# Nanobody substitutions against a ribonuclease P protein

The target was the ribonuclease P protein component from Peptococcaceae bacterium.

Target sequence: MGCFNILKKRRDFRKTYAGGKVVADGHLVIYYKANNLGISRFGFSVSKKVGCAVKRNKVRRILKEICRKNQEKFLNGRDYVIVSRPGIVGKSYQKVSEILLSNLRRLG

Starting nanobody: QVQLVESGGGLVQAEGSLRLSCLVSGDDVDIDLMGWYRQAPGKQREFVARIIIDDITAYADSVRGRFTISKDNSKKTLYLQMGSLQPEDTAVYYCRLLAFRGYWGQGTQVTVSS

Modelled complex:
Amino acid sequence: MGCFNILKKRRDFRKTYAGGKVVADGHLVIYYKANNLGISRFGFSVSKKVGCAVKRNKVRRILKEICRKNQEKFLNGRDYVIVSRPGIVGKSYQKVSEILLSNLRRLG
Amino acid sequence: QVQLVESGGGLVQAEGSLRLSCLVSGDDVDIDLMGWYRQAPGKQREFVARIIIDDITAYADSVRGRFTISKDNSKKTLYLQMGSLQPEDTAVYYCRLLAFRGYWGQGTQVTVSS
Repeated sequence: MGCFNILKKRRDFRKTYAGGKVVADGHLVIYYKANNLGISRFGFSVSKKVGCAVKRNKVRRILKEICRKNQEKFLNGRDYVIVSRPGIVGKSYQKVSEILLSNLRRLG
Repeated sequence: QVQLVESGGGLVQAEGSLRLSCLVSGDDVDIDLMGWYRQAPGKQREFVARIIIDDITAYADSVRGRFTISKDNSKKTLYLQMGSLQPEDTAVYYCRLLAFRGYWGQGTQVTVSS
């Protein structure tokens, strides 16, 4: 398991949103864009419609852990921003993992 | 079937304004994932503006501060308010639904004369 790199800067989120590719369903949106770093970085955004800060932080932690454990299933050399939609609320870790990983099959 | 129809283009003088509209039709359309792109003659299609989520928006650097993206969910319409237009903004403008395979409109011409 290699290093798990977090996308932190607002500028990098904006670049990924602006010029990146997207895969989406009713629960998640995955924005991704090639970088020149030789590594992938992961950012997380949770809709305020998900709920209070505690609920949003729980969703964020779940998504982060899924990505960390499944880094090999992502395209290498990409910045990713995983955006949660309200439909994710109340789903178990296993269900969220299933949803996220099924979307990875559509990355190009 | 999903259809995207752009309108509101035309000829305008520099420093002028235009408002583009994109009407979305079709069953089960989620307009939360929409954006505007443009293609100038001889150039590749480029990103202009996008709605991300909860009305969080993103803009190309060349239009930031001059263009505003918005939507009306009840009318299933995406908008682009374009201000302080310059000849370099001349292009065919396309709306795009950022779904699994992506859908494009047929485009509307914007021409900015000096």

All structures and outcomes described here were computed, not measured.

## I56M

This CDR2 substitution was predicted to be beneficial, and the variant became the parent. I56 had made no stable contact, whereas M56 grazed target Y17. Binder L33 and D54 gained packing against target R85 and K48, respectively, while binder D32 lost its salt bridge to R85. The flexible methionine may have helped the loops settle, since its own contact was minimal.

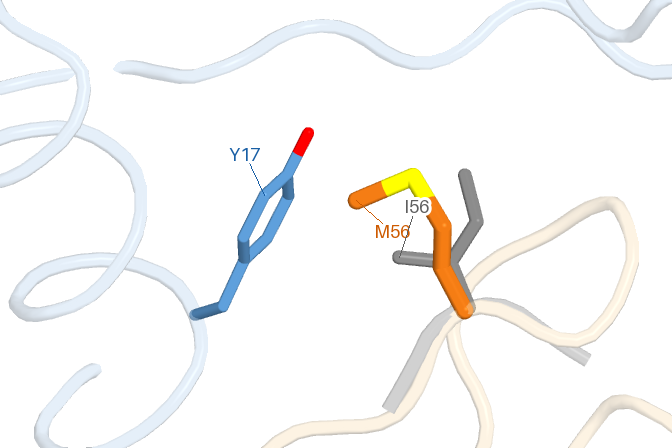
I56M beside target Y17, with the old side chain in gray, the new one in orange and the target in blue. The close-ups each come from a single predicted structure, whose polar contacts are dashed; only those that persist from model to model count as bonds in the text.

## A58T/F100Q

The variant was predicted to bind more weakly than the parent. In CDR2, A58 had rested against target Y17 and A18, but T58 kept only Y17. In CDR3, glutamine gave up the ring's packing on target D25. Either loss could have been responsible.

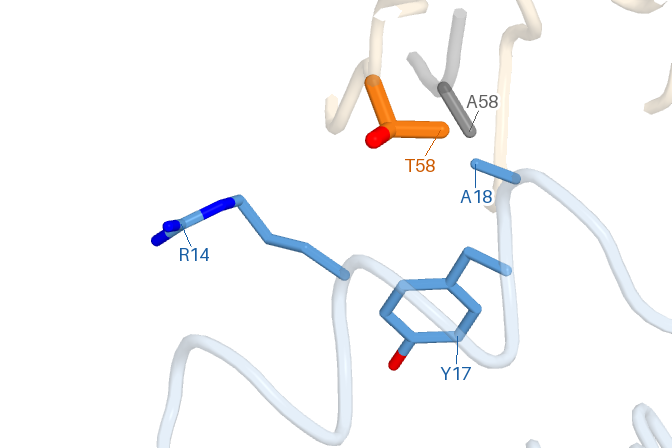
A58T with target R14, Y17 and A18.

## I53T/M56W

By the model, this CDR2 pair was far less likely to bind, and no reliable complex emerged. I53 had lain against target S47 and V83, and M56 had brushed target Y17. Threonine may have offered too little nonpolar surface, or tryptophan too much bulk.

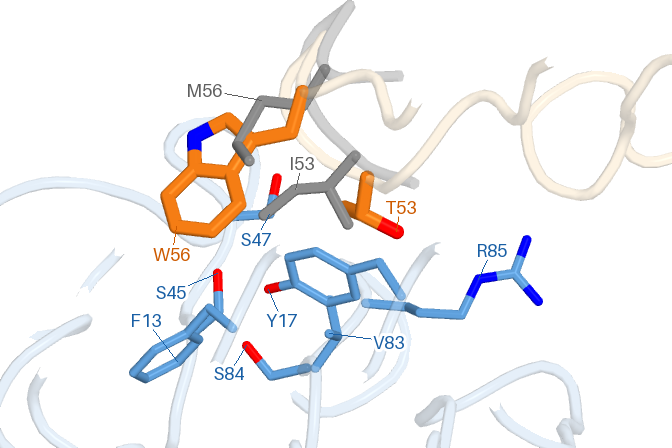
I53T/M56W near target F13, Y17, S47 and V83.

## D32E/R50A

Weaker binding was predicted for this pair. In CDR1, the longer E32 turned a glancing contact with target K49 into a salt bridge. In CDR2, however, alanine removed R50's hydrogen bond to the target Y17 backbone and its packing on target Y31, which probably outweighed the gain.

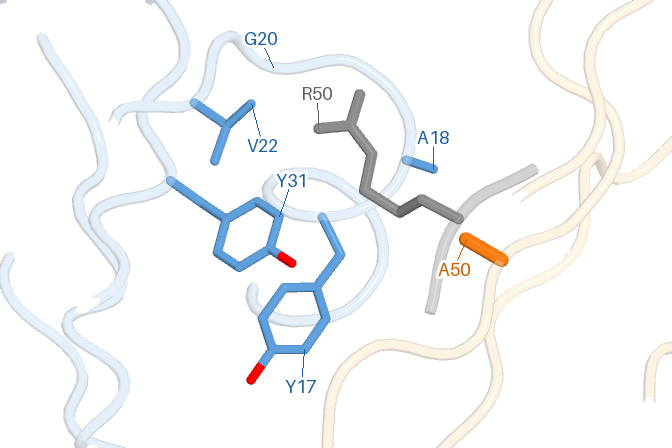
R50A facing target Y17, G20 and Y31.

## R50V/F100Y

These substitutions were predicted to be strongly deleterious. V50 only grazed target Y17 and could not replace the arginine's hydrogen bond. Y100 skimmed target A24, D25 and G26, where phenylalanine had packed against D25, and binder L98 lost its packing on target V22. CDR2 and CDR3 thus appeared to loosen together.

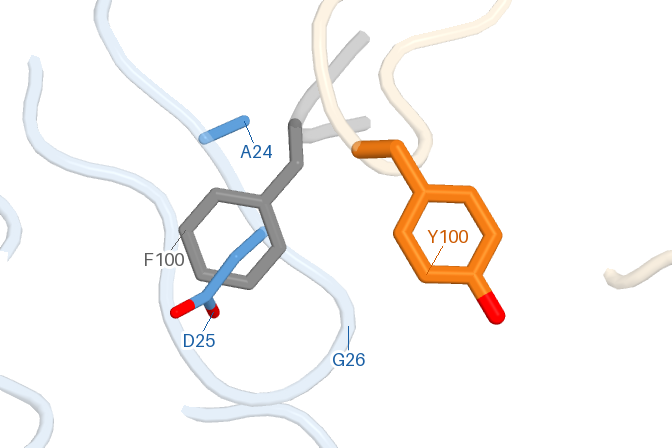
F100Y near target A24, D25 and G26, with the parent superimposed on the new pose.

## I52F

This single CDR2 substitution made binding far less likely in the model. I52 had nestled against target Y17 and Y31, whereas the variant could not be placed reliably. The space beside the two tyrosines may have been unable to accommodate a rigid ring.

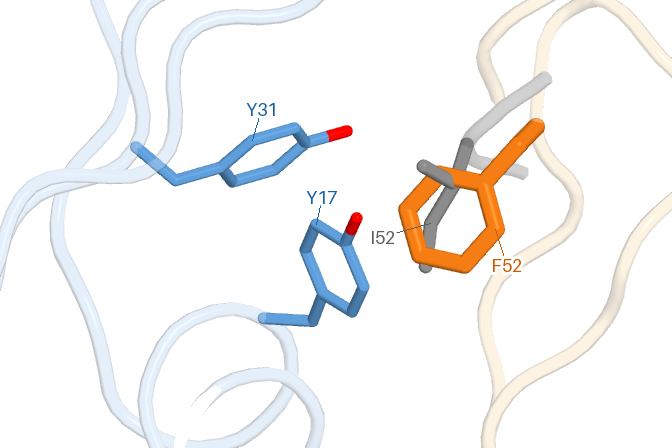
I52F beside target Y17 and Y31.

## L33Q/D54E

The pair was predicted to bind more weakly. In CDR1, L33's packing on target R85 gave way to several faint contacts. In CDR2, D54 had hydrogen-bonded to target S47 and the K48 backbone, but E54 merely brushed target K49, suggesting that the extra methylene misplaced the carboxylate. A new backbone hydrogen bond from binder I52 to target Y31 did not compensate.

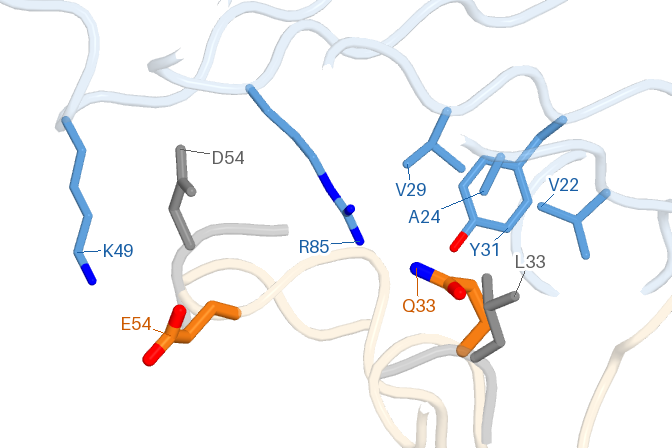
L33Q/D54E near target V29, Y31, K49 and R85, with the parent overlaid on the new pose.

## L33M

Methionine here was predicted to be deleterious. Both side chains packed against target R85, so the contacts did not explain the difference.

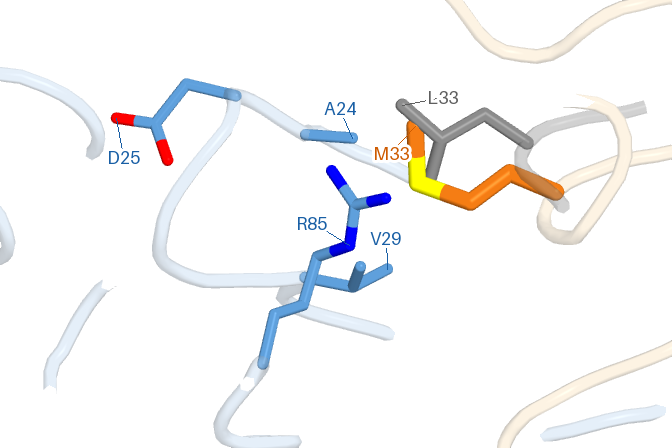
L33M with target A24, D25, V29 and R85.

## D30E/Y59L

The predicted effect was neutral, and the parent was kept. E30 in CDR1 preserved the salt bridge to target R85, and L59 in CDR2 grazed target A18 as tyrosine had. The bridge apparently tolerated either length of acid.

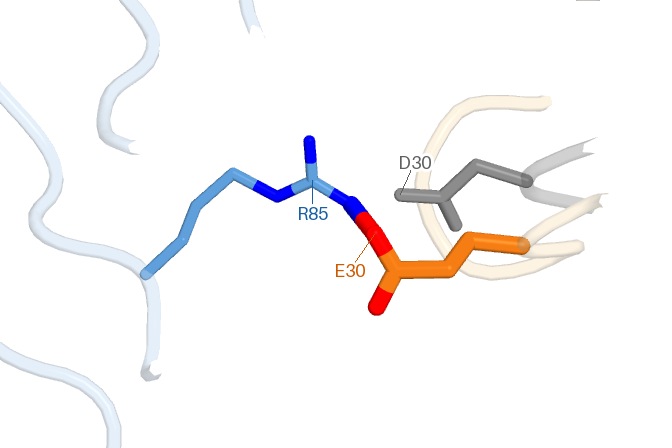
D30E opposite target R85.

## D30E/D32I

This CDR1 variant was much less likely to bind, by the model, and had no dependable pose. D30 had paired with target R85, and D32 had lightly touched target K49. Because D30E had been tolerated alongside Y59L, suspicion fell on replacing D32 with a hydrophobic residue near a basic surface, although D32I was not tested alone.

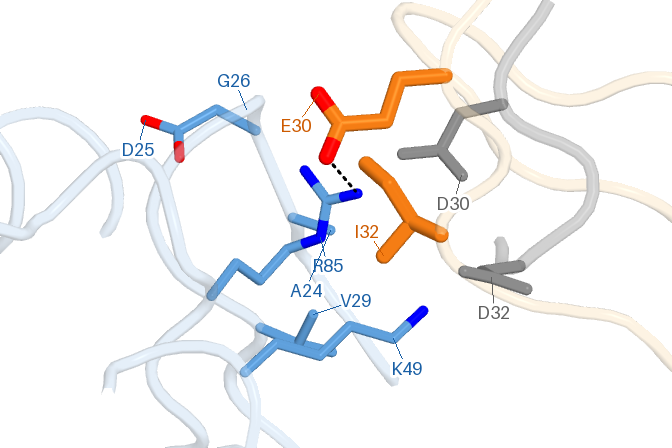
D30E/D32I near target D25, K49 and R85.

## R50F/L98A

Predicted binding weakened, and the nanobody shifted. F50 retained packing on target Y31 but lost the hydrogen bond to target Y17, while the small A98 in CDR3 scarcely reached target V22. Binder Y37 and I52 gained contacts, but L33 and D54 lost some. Nonpolar packing at position 50 may have been an incomplete replacement for arginine, though L98A could also have contributed.

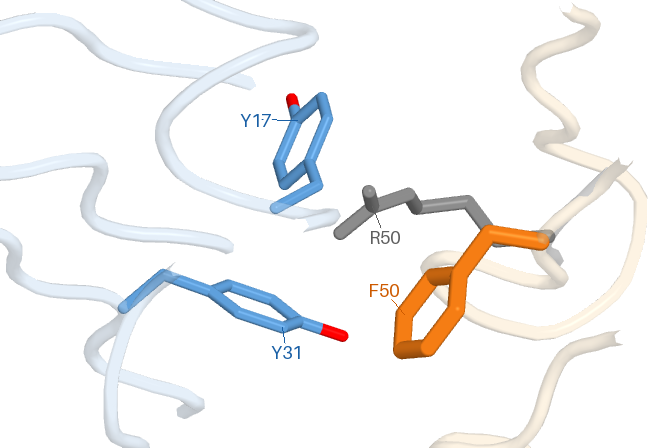
R50F with target Y17 and Y31, the parent superimposed on the new pose.

## I52L/D54L

The two leucines were predicted to be strongly deleterious, leaving no credible complex. L54 could not supply the aspartate's side-chain hydrogen bonds to target S47 and K48. Altered branching at position 52 may also have spoiled the fit against target Y17 and Y31.

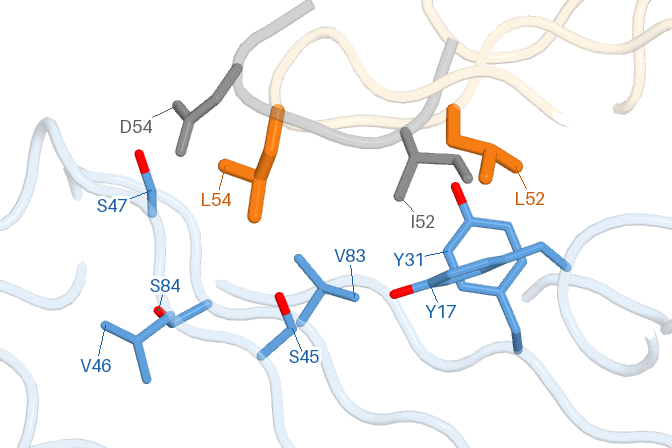
I52L/D54L near target Y17, Y31, S47 and V83.

## L98I/A99G

This CDR3 variant was predicted to bind more tightly and became the parent. I98 packed on target V22 as leucine had. A99 had lacked a stable contact, whereas G99 formed a backbone hydrogen bond to target R106. Glycine's flexibility may have permitted that bond, but neither substitution was tested separately.

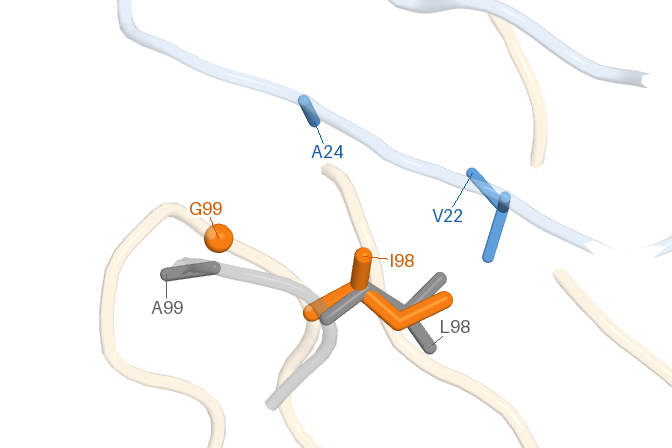
L98I/A99G beside target V22 and A24.

## L33A/I52L

Binding became far less likely, by the model, and no trustworthy pose was found. L33 had covered target V29 and R85, and I52 had packed on target Y17 and Y31. Shortening one side chain and reshaping the other plausibly undermined the nonpolar center of the interface.

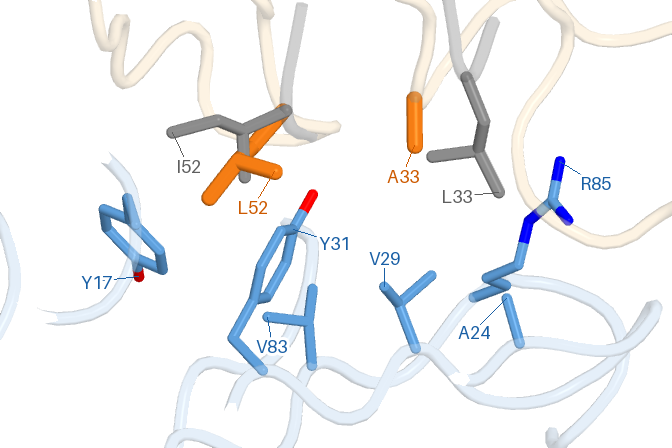
L33A/I52L with target Y17, V29, Y31 and R85.

## D30Q/F100E

This pair was predicted to be neutral and was not carried forward. Q30 reduced the salt bridge with target R85 to a light touch. E100 exchanged packing on target R106 for packing on the like-charged target D25, but kept a backbone hydrogen bond to target A24. The contacts did not clearly explain why these changes cost so little.

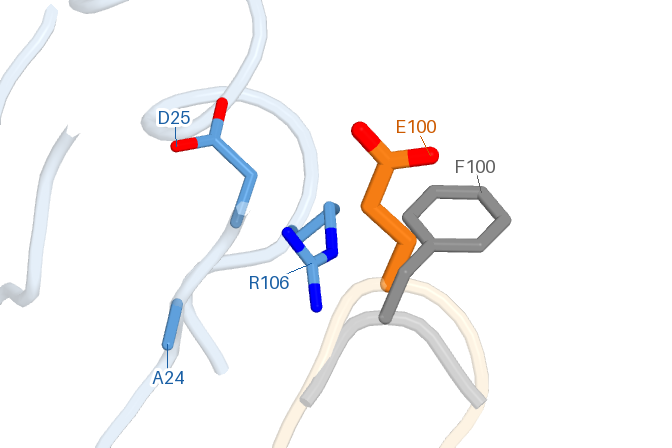
F100E among target A24, D25 and R106.

## I53F

Much weaker binding was predicted. F53 kept the contacts with target S47 and V83 but lost target R85, and the pose moved. Binder D54 came away from S47, and binder R50 lost a hydrogen bond to the target G20 backbone. New bonds from binder D32 to target K49 and binder I98 to R85 apparently failed to offset these losses.

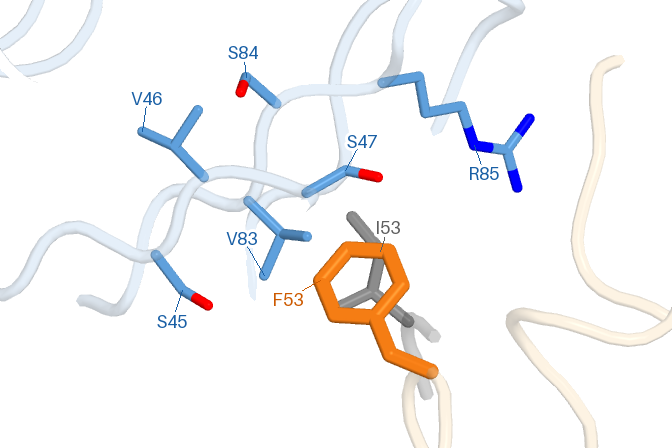
I53F against target S47, V83 and R85.

## F100W/G102S

These CDR3 substitutions were predicted to be beneficial, and both entered the parent. W100 lost the backbone hydrogen bond to target A24, but packed on both target D25 and R106 and made a backbone hydrogen bond to R106. Position 102 had no stable contact before or after. The broad indole was a plausible contributor, although its effect was not isolated.

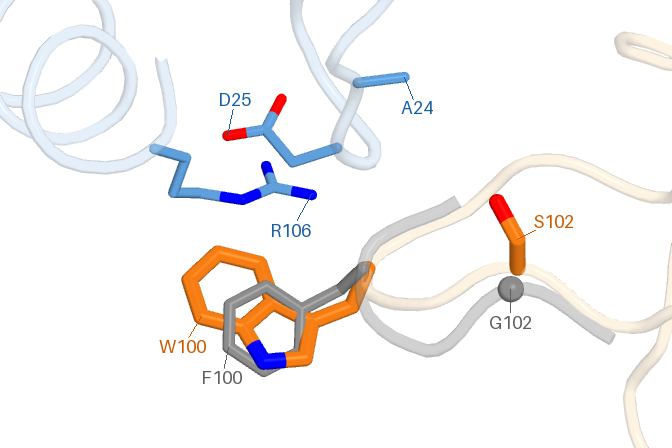
F100W/G102S with target A24, D25 and R106.

## R50S

The serine variant was predicted to bind more weakly. R50 had hydrogen-bonded to the target backbone at Y17 and G20 and leaned on target Y31, whereas S50 made no lasting contact. Binder D32, A58 and G99 also lost interactions, suggesting that arginine's long reach steadied the wider interface.

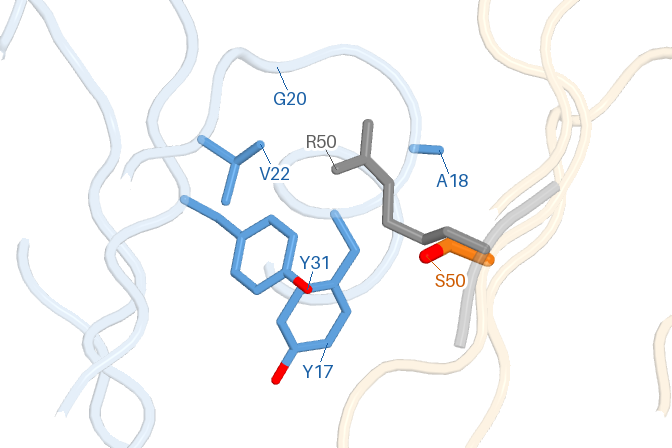
R50S facing target Y17, G20 and Y31.

## M34A/I53F

Tighter binding was predicted, and the pair was retained. Position 34 in CDR1 had no stable target contact in either form, and F53 packed on target S47 and V83 as isoleucine had. The pose shifted: binder D30 and D32 moved their salt bridges from target R85 to K49, and binder L33 traded target V29 for V83. Since I53F alone had been strongly disfavored, A34 may have made room for the rearrangement, but this parent also carried F100W/G102S.

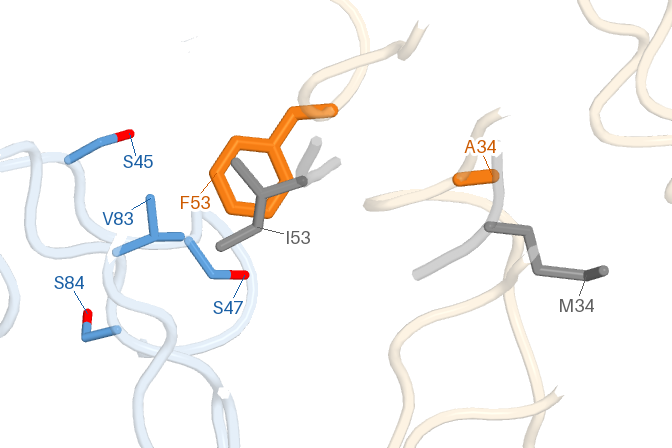
M34A/I53F near target S45, S47, V83 and S84.

## M34A/I53F/I56M/L98I/A99G/F100W/G102S

The best design combined these substitutions and was predicted to bind far more tightly than the starting nanobody.

Final sequence: QVQLVESGGGLVQAEGSLRLSCLVSGDDVDIDLAGWYRQAPGKQREFVARIIFDDMTAYADSVRGRFTISKDNSKKTLYLQMGSLQPEDTAVYYCRLIGWRSYWGQGTQVTVSS

In its confidently modelled complex, binder M56 lay against target helix residues R10, F13, R14 and Y17, and binder D55 formed a salt bridge with R10. The CDR3 backbone hydrogen-bonded to target R85 through I98 and G99, and to target G26 through W100.

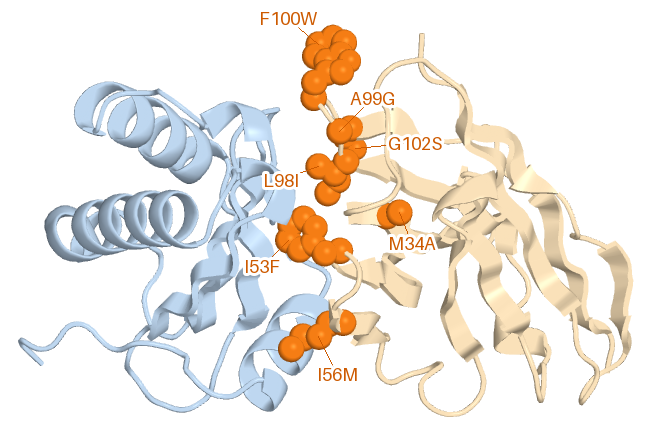
The final complex, with the target in pale blue, the binder in pale orange and the substituted side chains as orange spheres.

## What the target wants from a binder

The predictions favored a core built on target Y17 and Y31, with arginine at binder position 50 to reach the target backbone and isoleucine at 52 to fit against the rings. Every variant that altered either fared worse. Around this core they favored nonpolar binder residues: L33 on target V83 and R85, M56 along the helix, and a small A58 by target A18.

Acidic residues suited the basic surface around target K49 and R85, although the charge at binder position 30 appeared dispensable in one pairing. In CDR3, the preferred combination was I98, G99, W100 and S102, which ultimately engaged the target largely through backbone hydrogen bonds.

The predictions argued against shortening binder R50, putting phenylalanine at 52 or replacing L33, and, on the evidence of paired substitutions only, against changing D32 or D54. They favored phenylalanine at 53 only together with A34 in the remodelled CDR3 background.